# Refining a minibinder against a HEPN domain-containing protein from Mesorhizobium

The target is a HEPN domain-containing protein from Mesorhizobium, and the binder is a minibinder of 94 residues. Structures and outcomes alike come from a prediction model's view of the interface; none is a laboratory result.

Target sequence: MTNPVGLKQVSAKLWERPQPLGHFAGELLKRGRSYYQAFQIIAERHDVGLSYPAYFLLAHAVEVILKSYLAFKGVSKLDMRRKPFGHDIDYIFSECERRGLVITDQLMKPLAGGLGHINQDYDLRYPTGFNLSIAGPKHYIPPVDALLAVIAPVVEQAAIMADLQFAADTRHLRGKGKIRWSD

Starting design: MKNKEKIIKRLKKIAKKLVETFIISEGDVDADIKVSPNVIDLKMKFKLLSLKDGEIKEKDVEIIIRAYENEDGGTTIEIRIKIDGYVATFKFND

A model of the two together, with the target as the first chain:
């Protein structure tokens, strides 16, 4: 029986189970890409008055993209909210590297350091070792694209596998699908 | 490509297994097979129920099961799964 009650029972049973980390990782990547897209739109304006908001969006995007990799590697949502993770982009990037992240773009590590300063200390406009405002926001599109090129494939796969696992785990609560073949 | 009928039969078996594994709540799975000189594609489209923000949501799914000859003369089966803009690819050599 493929009745409406079966769908409600499926919802209740899902609420009783821990969500796979692939779902969380995938949602983080989606959010990170959204912030990055907003950053790219602002960066294309070449408006000096928008530089601080642009770097703020970039910092948040990079933080969330990196956290999606950590989630893929099994770091729990709870652990990511605690020190030393928190919002320390430099530490978060270092932890991704310890867990196998390899980025060959040479600007990514200095960028993580520079964004870490901005994210933690609003009074710092020019981090001592890395001057973000002189380079302009568009300068950092290539290193973030490189970061996404490495992180997105593995996180997307984990998110897909989580969706498929959920469907497999709940198949006994639903009716069967039929294949309609076409020429 | 050799033994196209055998390969098509194998791809259909894989497709049936994938459908049996996943619950499809409100509809049929649309499937078609495209045969090319060096590649056979089986494409499936359906909706999958998934959890999003504490609610059950429908996600559009596309699965492409592709068979082609690899360099060793054997057959490689590639399964490409697309869900809600994300892509995963799995390869199996035979």
């Amino acid at each position: 029986m493929t009745n409406p009650v079966g769908l409600k029972q499926v919802s209740a049973k899902l609420w009783e189970r821990p969500q796979p980390l692939g779902h969380f990782a995938g949602e983080l990547l989606k959010r990170g890409r959204s912030y990055y897209q907003a950053f790219q739109i602002i960066a294309e304006r070449h408006d000096v008055g928008l530089s601080y908001p642009a770097y703020f969006l970039l910092a948040h995007a990079v933080e969330v993209i990196l956290k999606s990799y950590l989630a893929f590697k099994g770091v729990s949502k709870l652990d990511m909210r605690r020190k030393p993770f928190g919002h320390d982009i430099d530490y978060i990037f270092s932890e991704c590297e310890r867990r196998g992240l390899v980025i060959t773009d040479q600007l990514m590590k200095p960028l993580a350091g520079g964004l870490g300063h901005i994210n933690q200390d609003y009074d710092l406009r020019y981090p001592t070792g890395f001057n973000l405002s002189i380079a302009g926001p568009k300068h950092y599109i290539p290193p973030v694209d490189a970061l996404l090129a490495v992180i997105a494939p593995v996180v997307e796969q984990a998110a897909i596998m989580a969706d498929l696992q959920f469907a497999a785990d709940t198949r006994h609560l639903r009716g069967k699908g039929k294949i309609r073949w076409s020429d | 490509m050799k033994n196209k009928e055998k390969i098509i039969k194998r791809l259909k078996k894989i497709a049936k297994k994938l459908v049996e594994t996943f619950i499809i709540s409100e509809g049929d799975v649309d499937a078609d097979i495209k045969v090319s000189p060096n590649v056979i594609d089986l494409k499936m489209k359906f909706k999958l129920l998934s959890l999003k923000d504490g609610e059950i949501k429908e996600k559009d799914v596309e699965i492409i099961i592709r068979a082609y000859e690899n360099e060793d003369g054997g057959t490689t089966i590639e399964i490409r799964i697309k869900i809600d803009g994300y892509v995963a690819t799995f390869k199996f050599n035979d």

In its modelled pose, the starting design meets the target on two sides. The binder's strand 1 lies along the target's C-terminal strand: Val29 and Ala31 share backbone hydrogen bonds with the target's Lys178, Arg180 and Ser182, while Asp28 and Asp30 form salt bridges with the target's Arg180. The binder's helix 1 covers the same region, with Lys12 against the target's Trp181 and Val19 against its Ile179. On the other side, the binder's strands 4 and 5 rest on target helices, where Ile81, Tyr86, Ala88 and Phe90 meet a largely hydrophobic surface that includes the target's Leu29, Ile160 and Met161. Between the two, the binder's Leu48 and Ser50 sit near the target's Asp163.

Each trial changes one residue of the best design so far, which at the outset is the starting design.

## Trial 1: phenylalanine 22 to tyrosine

Phe22 lies on the binder's helix 1 and packs against the target's Leu164. The mutation keeps the aromatic ring and adds a hydroxyl group.

The change is predicted to be neutral, and the starting design stays the best so far. Tyr22 touches more of the target, reaching Trp15, Leu164, Ala167 and Ala168, yet gains no rank. The shared aromatic ring probably accounts for the similar result.

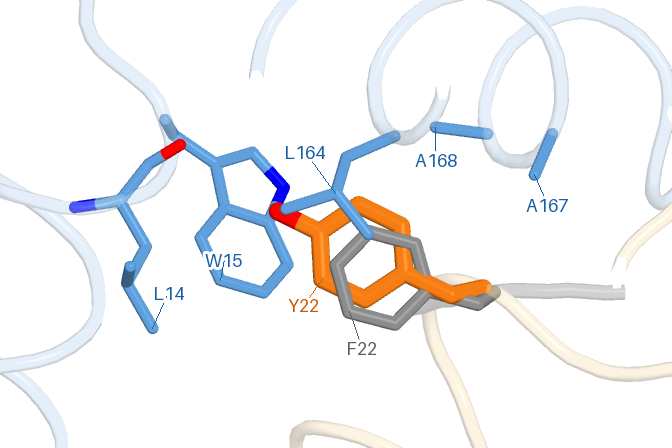
Phenylalanine 22 to tyrosine, with the old side chain in gray, the new one in orange, and the target's Leu14, Trp15, Leu164, Ala167 and Ala168 in blue; the old binder is laid onto the new pose. Only one of the repeated predictions is pictured each time, with dashes for its possible hydrogen bonds; a bond that most other predictions lack is treated as absent in the text.

## Trial 2: valine 87 to threonine

Val87, on the binder's strand 5, makes a hydrogen bond from its backbone to the target's Glu156. Threonine is similar in size but more polar.

This variant ranks about the same as the best design so far, which is kept. The backbone bond to the target's Glu156 survives, and since it does not depend on the side chain, the swap plausibly matters little.

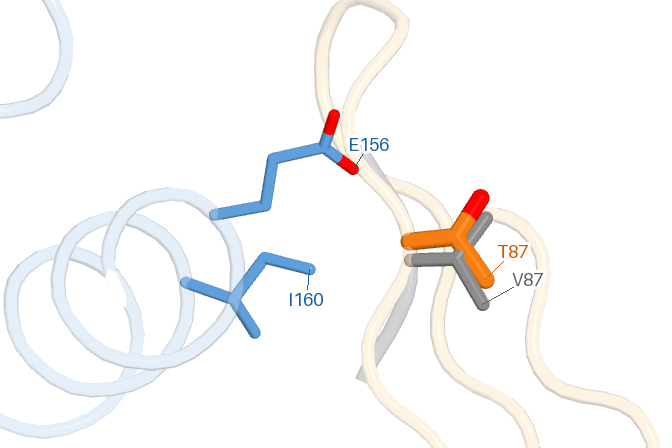
Valine 87 to threonine, beside the target's Glu156 and Ile160.

## Trial 3: tyrosine 86 to glutamate

Tyr86 is a broad contact on the binder's strand 5. Its side chain hydrogen-bonds to the backbone of the target's Gly26 and Lys30 and packs on the target's Gly26, Leu29, Glu156, Ala159 and Ile160. The mutation replaces an aromatic ring with a negative charge.

The mutant ranks worse and is set aside. Glu86 does gain a salt bridge with the target's Lys30, but it loses the hydrogen bonds and the contacts with Gly26, Leu29 and Ala159, and its charge sits near the target's Asp163. One new ion pair probably does not repay the lost aromatic packing.

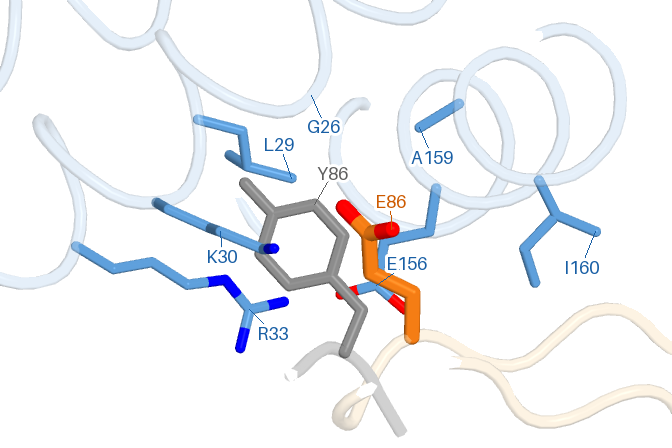
Tyrosine 86 to glutamate, with the target's Gly26, Leu29, Lys30, Arg33, Glu156, Ala159 and Ile160.

## Trial 4: alanine 88 to valine

Ala88, also on the binder's strand 5, packs on the target's Gln157 and Ile160. Valine is a larger hydrophobic residue.

The variant is predicted to bind more weakly, so the best design so far does not change. Val88 still touches the target's Gln157 and Ile160, while the binder's Phe90 loses its contact with Gln157. The contacts explain this only in part; the added bulk may fit poorly here.

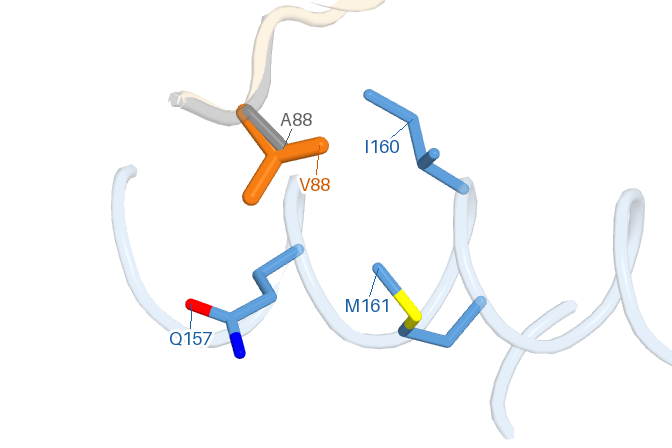
Alanine 88 to valine, near the target's Gln157, Ile160 and Met161, with the old binder laid onto the new pose.

## Trial 5: lysine 52 to glutamine

Lys52, on the binder's strand 2, has no lasting contact with the target. Glutamine removes its positive charge but stays polar.

Swapping it makes no clear difference to the ranking, and the starting design remains the best so far. Gln52 now packs on the target's His23 and hydrogen-bonds to its Glu27. These additions bring no predicted gain, perhaps because they are polar contacts of modest worth.

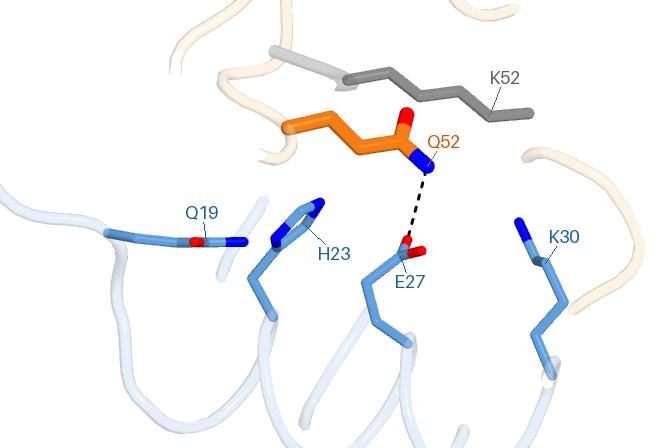
Lysine 52 to glutamine, with the target's Gln19, His23, Glu27 and Lys30.

## Trial 6: leucine 48 to tyrosine

Leu48, on the binder's strand 2, packs on the target's Asp163 and Ala167. Tyrosine brings a larger, aromatic and partly polar side chain.

The result ranks far worse, and the mutation is dropped. Tyr48 hydrogen-bonds to the target's Asp163 but no longer packs on Ala167. Elsewhere, the binder's Ile33 and Leu42 lose the target's Trp181, although Ala15 gains it. A likely reason is that the site has little room for so large a side chain.

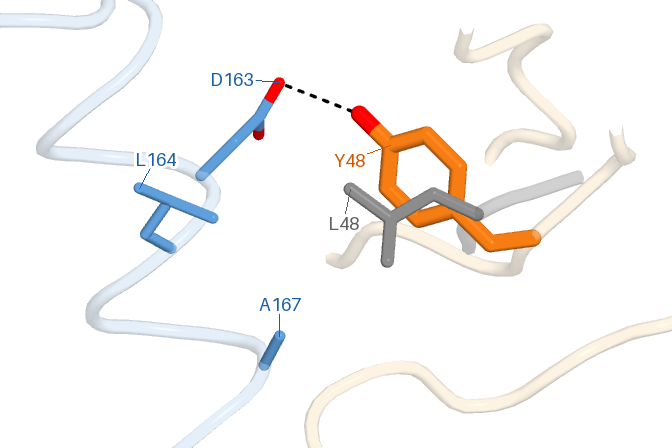
Leucine 48 to tyrosine, with the target's Asp163, Leu164 and Ala167.

## Trial 7: leucine 42 to methionine

Leu42, on the binder's strand 2, packs on the target's Trp181. Methionine is also hydrophobic, but unbranched.

The mutation is predicted to be neutral, leaving the best design so far in place. Met42 keeps the contact with the target's Trp181, which fits a site where one hydrophobic side chain can stand in for another.

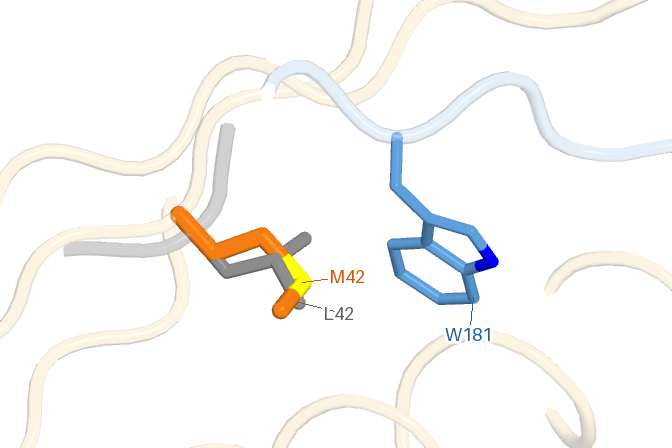
Leucine 42 to methionine, against the target's Trp181, with the old binder laid onto the new pose.

## Trial 8: aspartate 32 to asparagine

Asp32, on the binder's strand 1, only grazes the target's Ser182. Asparagine is nearly the same size but uncharged.

The ranking hardly moves, and the starting design is retained. Asn32 brushes the target's Trp181 and Ser182. With so little contact in either form, the lost charge probably has little to act on.

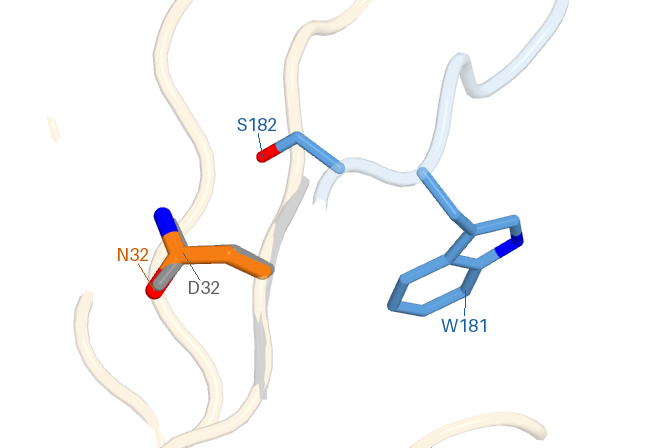
Aspartate 32 to asparagine, near the target's Trp181 and Ser182, with the old binder laid onto the new pose.

## Trial 9: glutamate 20 to lysine

Glu20, on the binder's helix 1, makes only marginal contact with the target's Arg171. The mutation reverses its charge.

Even so, the variant ranks level with the best design so far, which stands. Lys20 is just as marginal beside the target's Arg171. The contact is probably too slight for either charge to matter much.

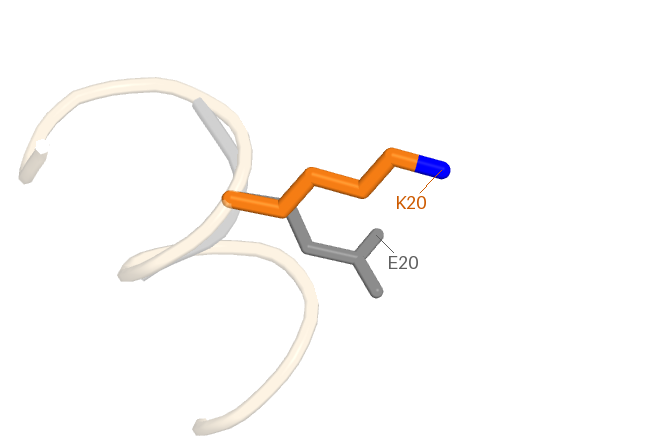
Glutamate 20 to lysine, with the old binder laid onto the new pose; no target residue is close enough to be drawn.

## Trial 10: leucine 48 to isoleucine

This trial returns to Leu48 and its packing on the target's Asp163 and Ala167. Isoleucine has the same size and hydrophobic character, but branches differently.

The mutant ranks better and becomes the best design so far. Ile48 packs on the same two target residues. Elsewhere, the binder's Leu51 gains the target's His23, and the backbone of Asp53 hydrogen-bonds to the target's Glu27. The contacts at position 48 do not themselves explain the gain, though a compact hydrophobic side chain plainly remains acceptable there.

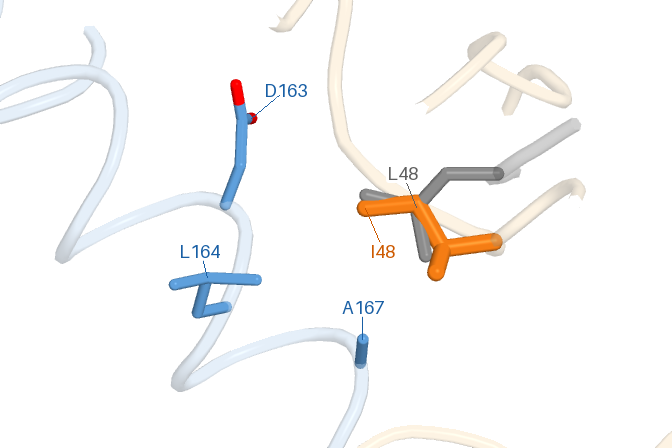
Leucine 48 to isoleucine, with the target's Asp163, Leu164 and Ala167.

## Trial 11: valine 29 to isoleucine

With Ile48 now in place, the next mutation falls on the binder's strand 1. Val29 shares backbone hydrogen bonds with the target's Lys178 and Arg180, and its side chain packs on the target's Ile179. Isoleucine is slightly larger.

The change is predicted to be neutral, and the Ile48 design is kept. Ile29 retains the backbone bonds but not the packing on the target's Ile179. The preserved backbone pairing may be why so little changes.

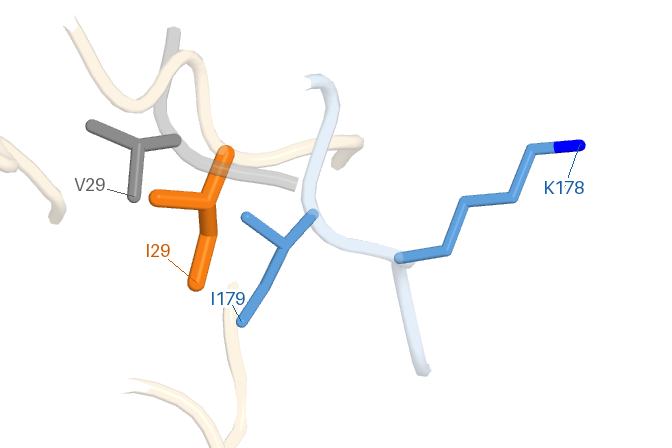
Valine 29 to isoleucine, with the target's Lys178 and Ile179.

## Trial 12: leucine 51 to alanine

Leu51, on the binder's strand 2, packs on the target's His23 and Phe166. Alanine removes most of that hydrophobic side chain.

The truncated variant ranks worse and is not carried forward. Ala51 still meets the target's Phe166 but loses His23. Nearby, the binder's Ser50 loses its hydrogen bond to His23, and Asp53 loses its backbone bond to the target's Glu27. The smaller side chain probably covers too little hydrophobic surface.

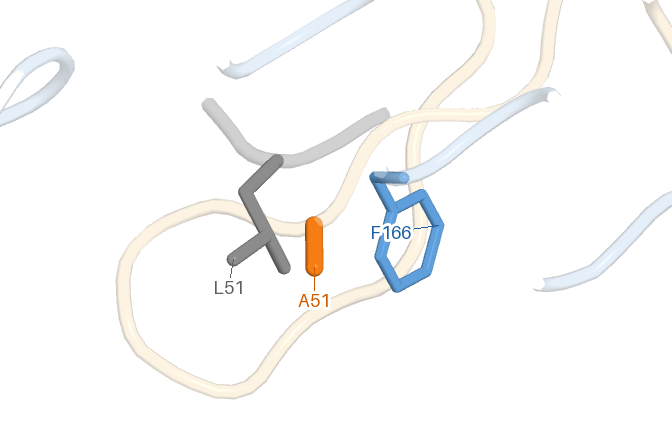
Leucine 51 to alanine, near the target's Phe166, with the old binder laid onto the new pose.

## Trial 13: glutamate 26 to threonine

Glu26 sits in the binder's loop before strand 1 and has no lasting contact with the target. Threonine is smaller and uncharged.

The outcome is about even, so the Ile48 design remains the best so far. Thr26 lightly touches the target's Arg174. A residue with so little contact to begin with probably has little to lose.

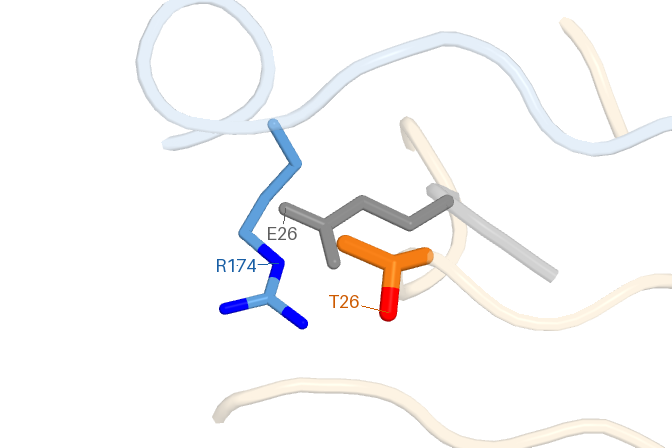
Glutamate 26 to threonine, near the target's Arg174, with the old binder laid onto the new pose.

## Trial 14: aspartate 84 to leucine

Asp84, in the binder's loop between strands 4 and 5, forms a salt bridge with the target's Lys30 and also a backbone hydrogen bond to it. Leucine is hydrophobic and uncharged.

The mutation is predicted to be deleterious, and Asp84 stays. Leu84 has no steady contact with the target, and the binder's Ser50 loses its hydrogen bonds to the target's His23 and Asp163. Leucine cannot offer the target's Lys30 an opposite charge, which is the likely cause.

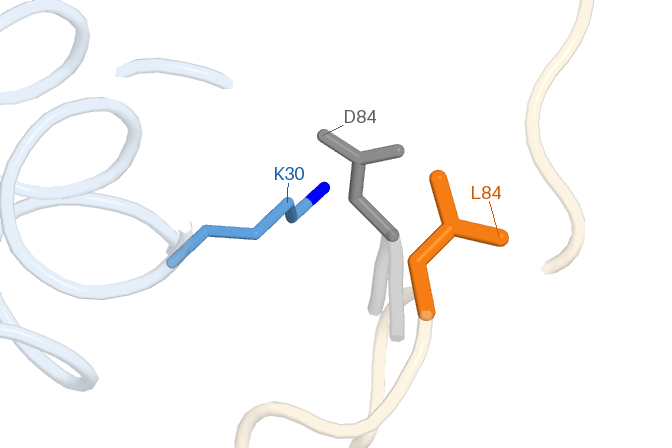
Aspartate 84 to leucine, beside the target's Lys30.

## Trial 15: isoleucine 24 to alanine

Ile24, in the loop after the binder's helix 1, packs on the target's Arg171, Arg174, Gly175 and Lys176. Alanine is much smaller.

This variant ranks better and becomes the best design so far, now carrying both Ile48 and Ala24. Ala24 only lightly touches the target's Arg174. Elsewhere, the binder's Lys12 gains a salt bridge with the target's Asp183, and Ala15 packs on its Trp181, while Ile33 and Leu42 lose that tryptophan. The contact changes are mixed and do not settle the matter; possibly a large hydrophobic side chain is poorly suited to so positively charged a stretch.

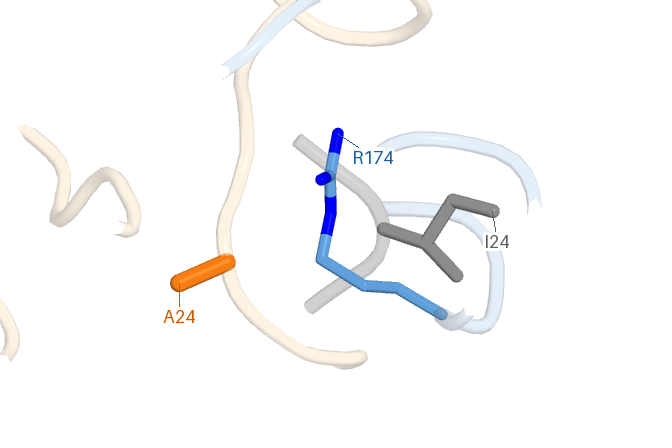
Isoleucine 24 to alanine, near the target's Arg174, with the old binder laid onto the new pose.

## Trial 16: serine 50 to glutamate

Ser50, on the binder's strand 2, hydrogen-bonds to the target's Asp163. Glutamate is larger and negatively charged.

The mutant ranks far worse, and Ser50 is retained. Glu50 loses the hydrogen bond and only skims the target's Phe166, while the binder's Ala15 and Lys16 lose their packing on the target's Trp181. Repulsion between the new negative charge and the target's Asp163 is the likely reason.

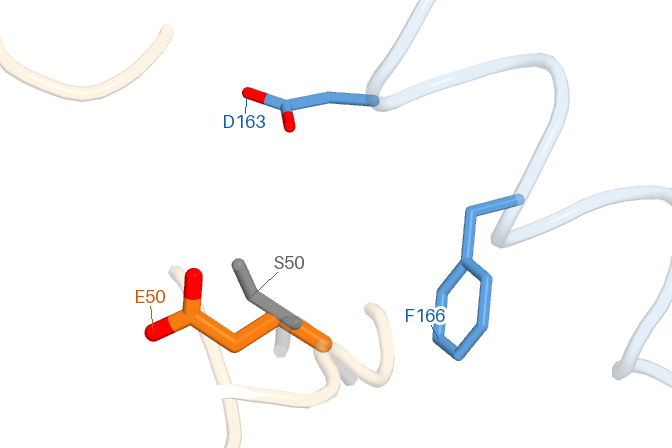
Serine 50 to glutamate, with the target's Asp163 and Phe166.

## The final design

The overall best is the design from trial 15. It differs from the starting design by leucine 48 to isoleucine and isoleucine 24 to alanine, and it ranks far better. Its interface is predicted with confidence.

Final design: MKNKEKIIKRLKKIAKKLVETFIASEGDVDADIKVSPNVIDLKMKFKILSLKDGEIKEKDVEIIIRAYENEDGGTTIEIRIKIDGYVATFKFND

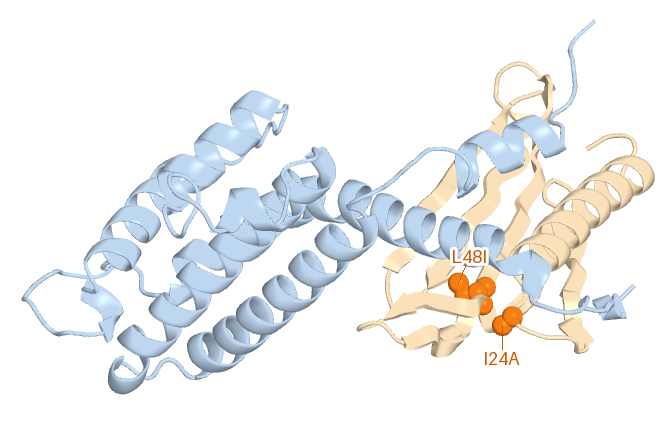
The whole final complex, with the target in pale blue, the binder in pale orange, and the side chains that differ from the starting design as orange spheres.

## What this target wants from a binder

The predictions favor a hydrophobic and aromatic face against the target's helices. Position 86 calls for tyrosine rather than an acid, position 88 for small alanine rather than valine, and position 51 for leucine rather than alanine. Position 22 accepts either aromatic residue tried. At position 48 a compact aliphatic side chain is favored, isoleucine above leucine, and bulky tyrosine is best avoided.

Charge needs to match its surroundings. An acid at position 84 suits the target's Lys30, whereas position 50, beside the target's Asp163, favors small, polar serine over glutamate. In the loop at position 24, near the target's Arg174, alanine is favored over isoleucine, though the reason is uncertain.

Along the target's C-terminal strand, the final model relies on backbone pairing by the binder's Val29 and Ala31 and on salt bridges from Asp28 and Asp30 to the target's Arg180. Of these four, only position 29 is varied, and it tolerates isoleucine, so the importance of the others is inferred from contacts alone. Positions 20, 26, 32, 42, 52 and 87 each tolerate the one substitution tried, which leaves them as possible places to adjust other properties, with each change checked afresh.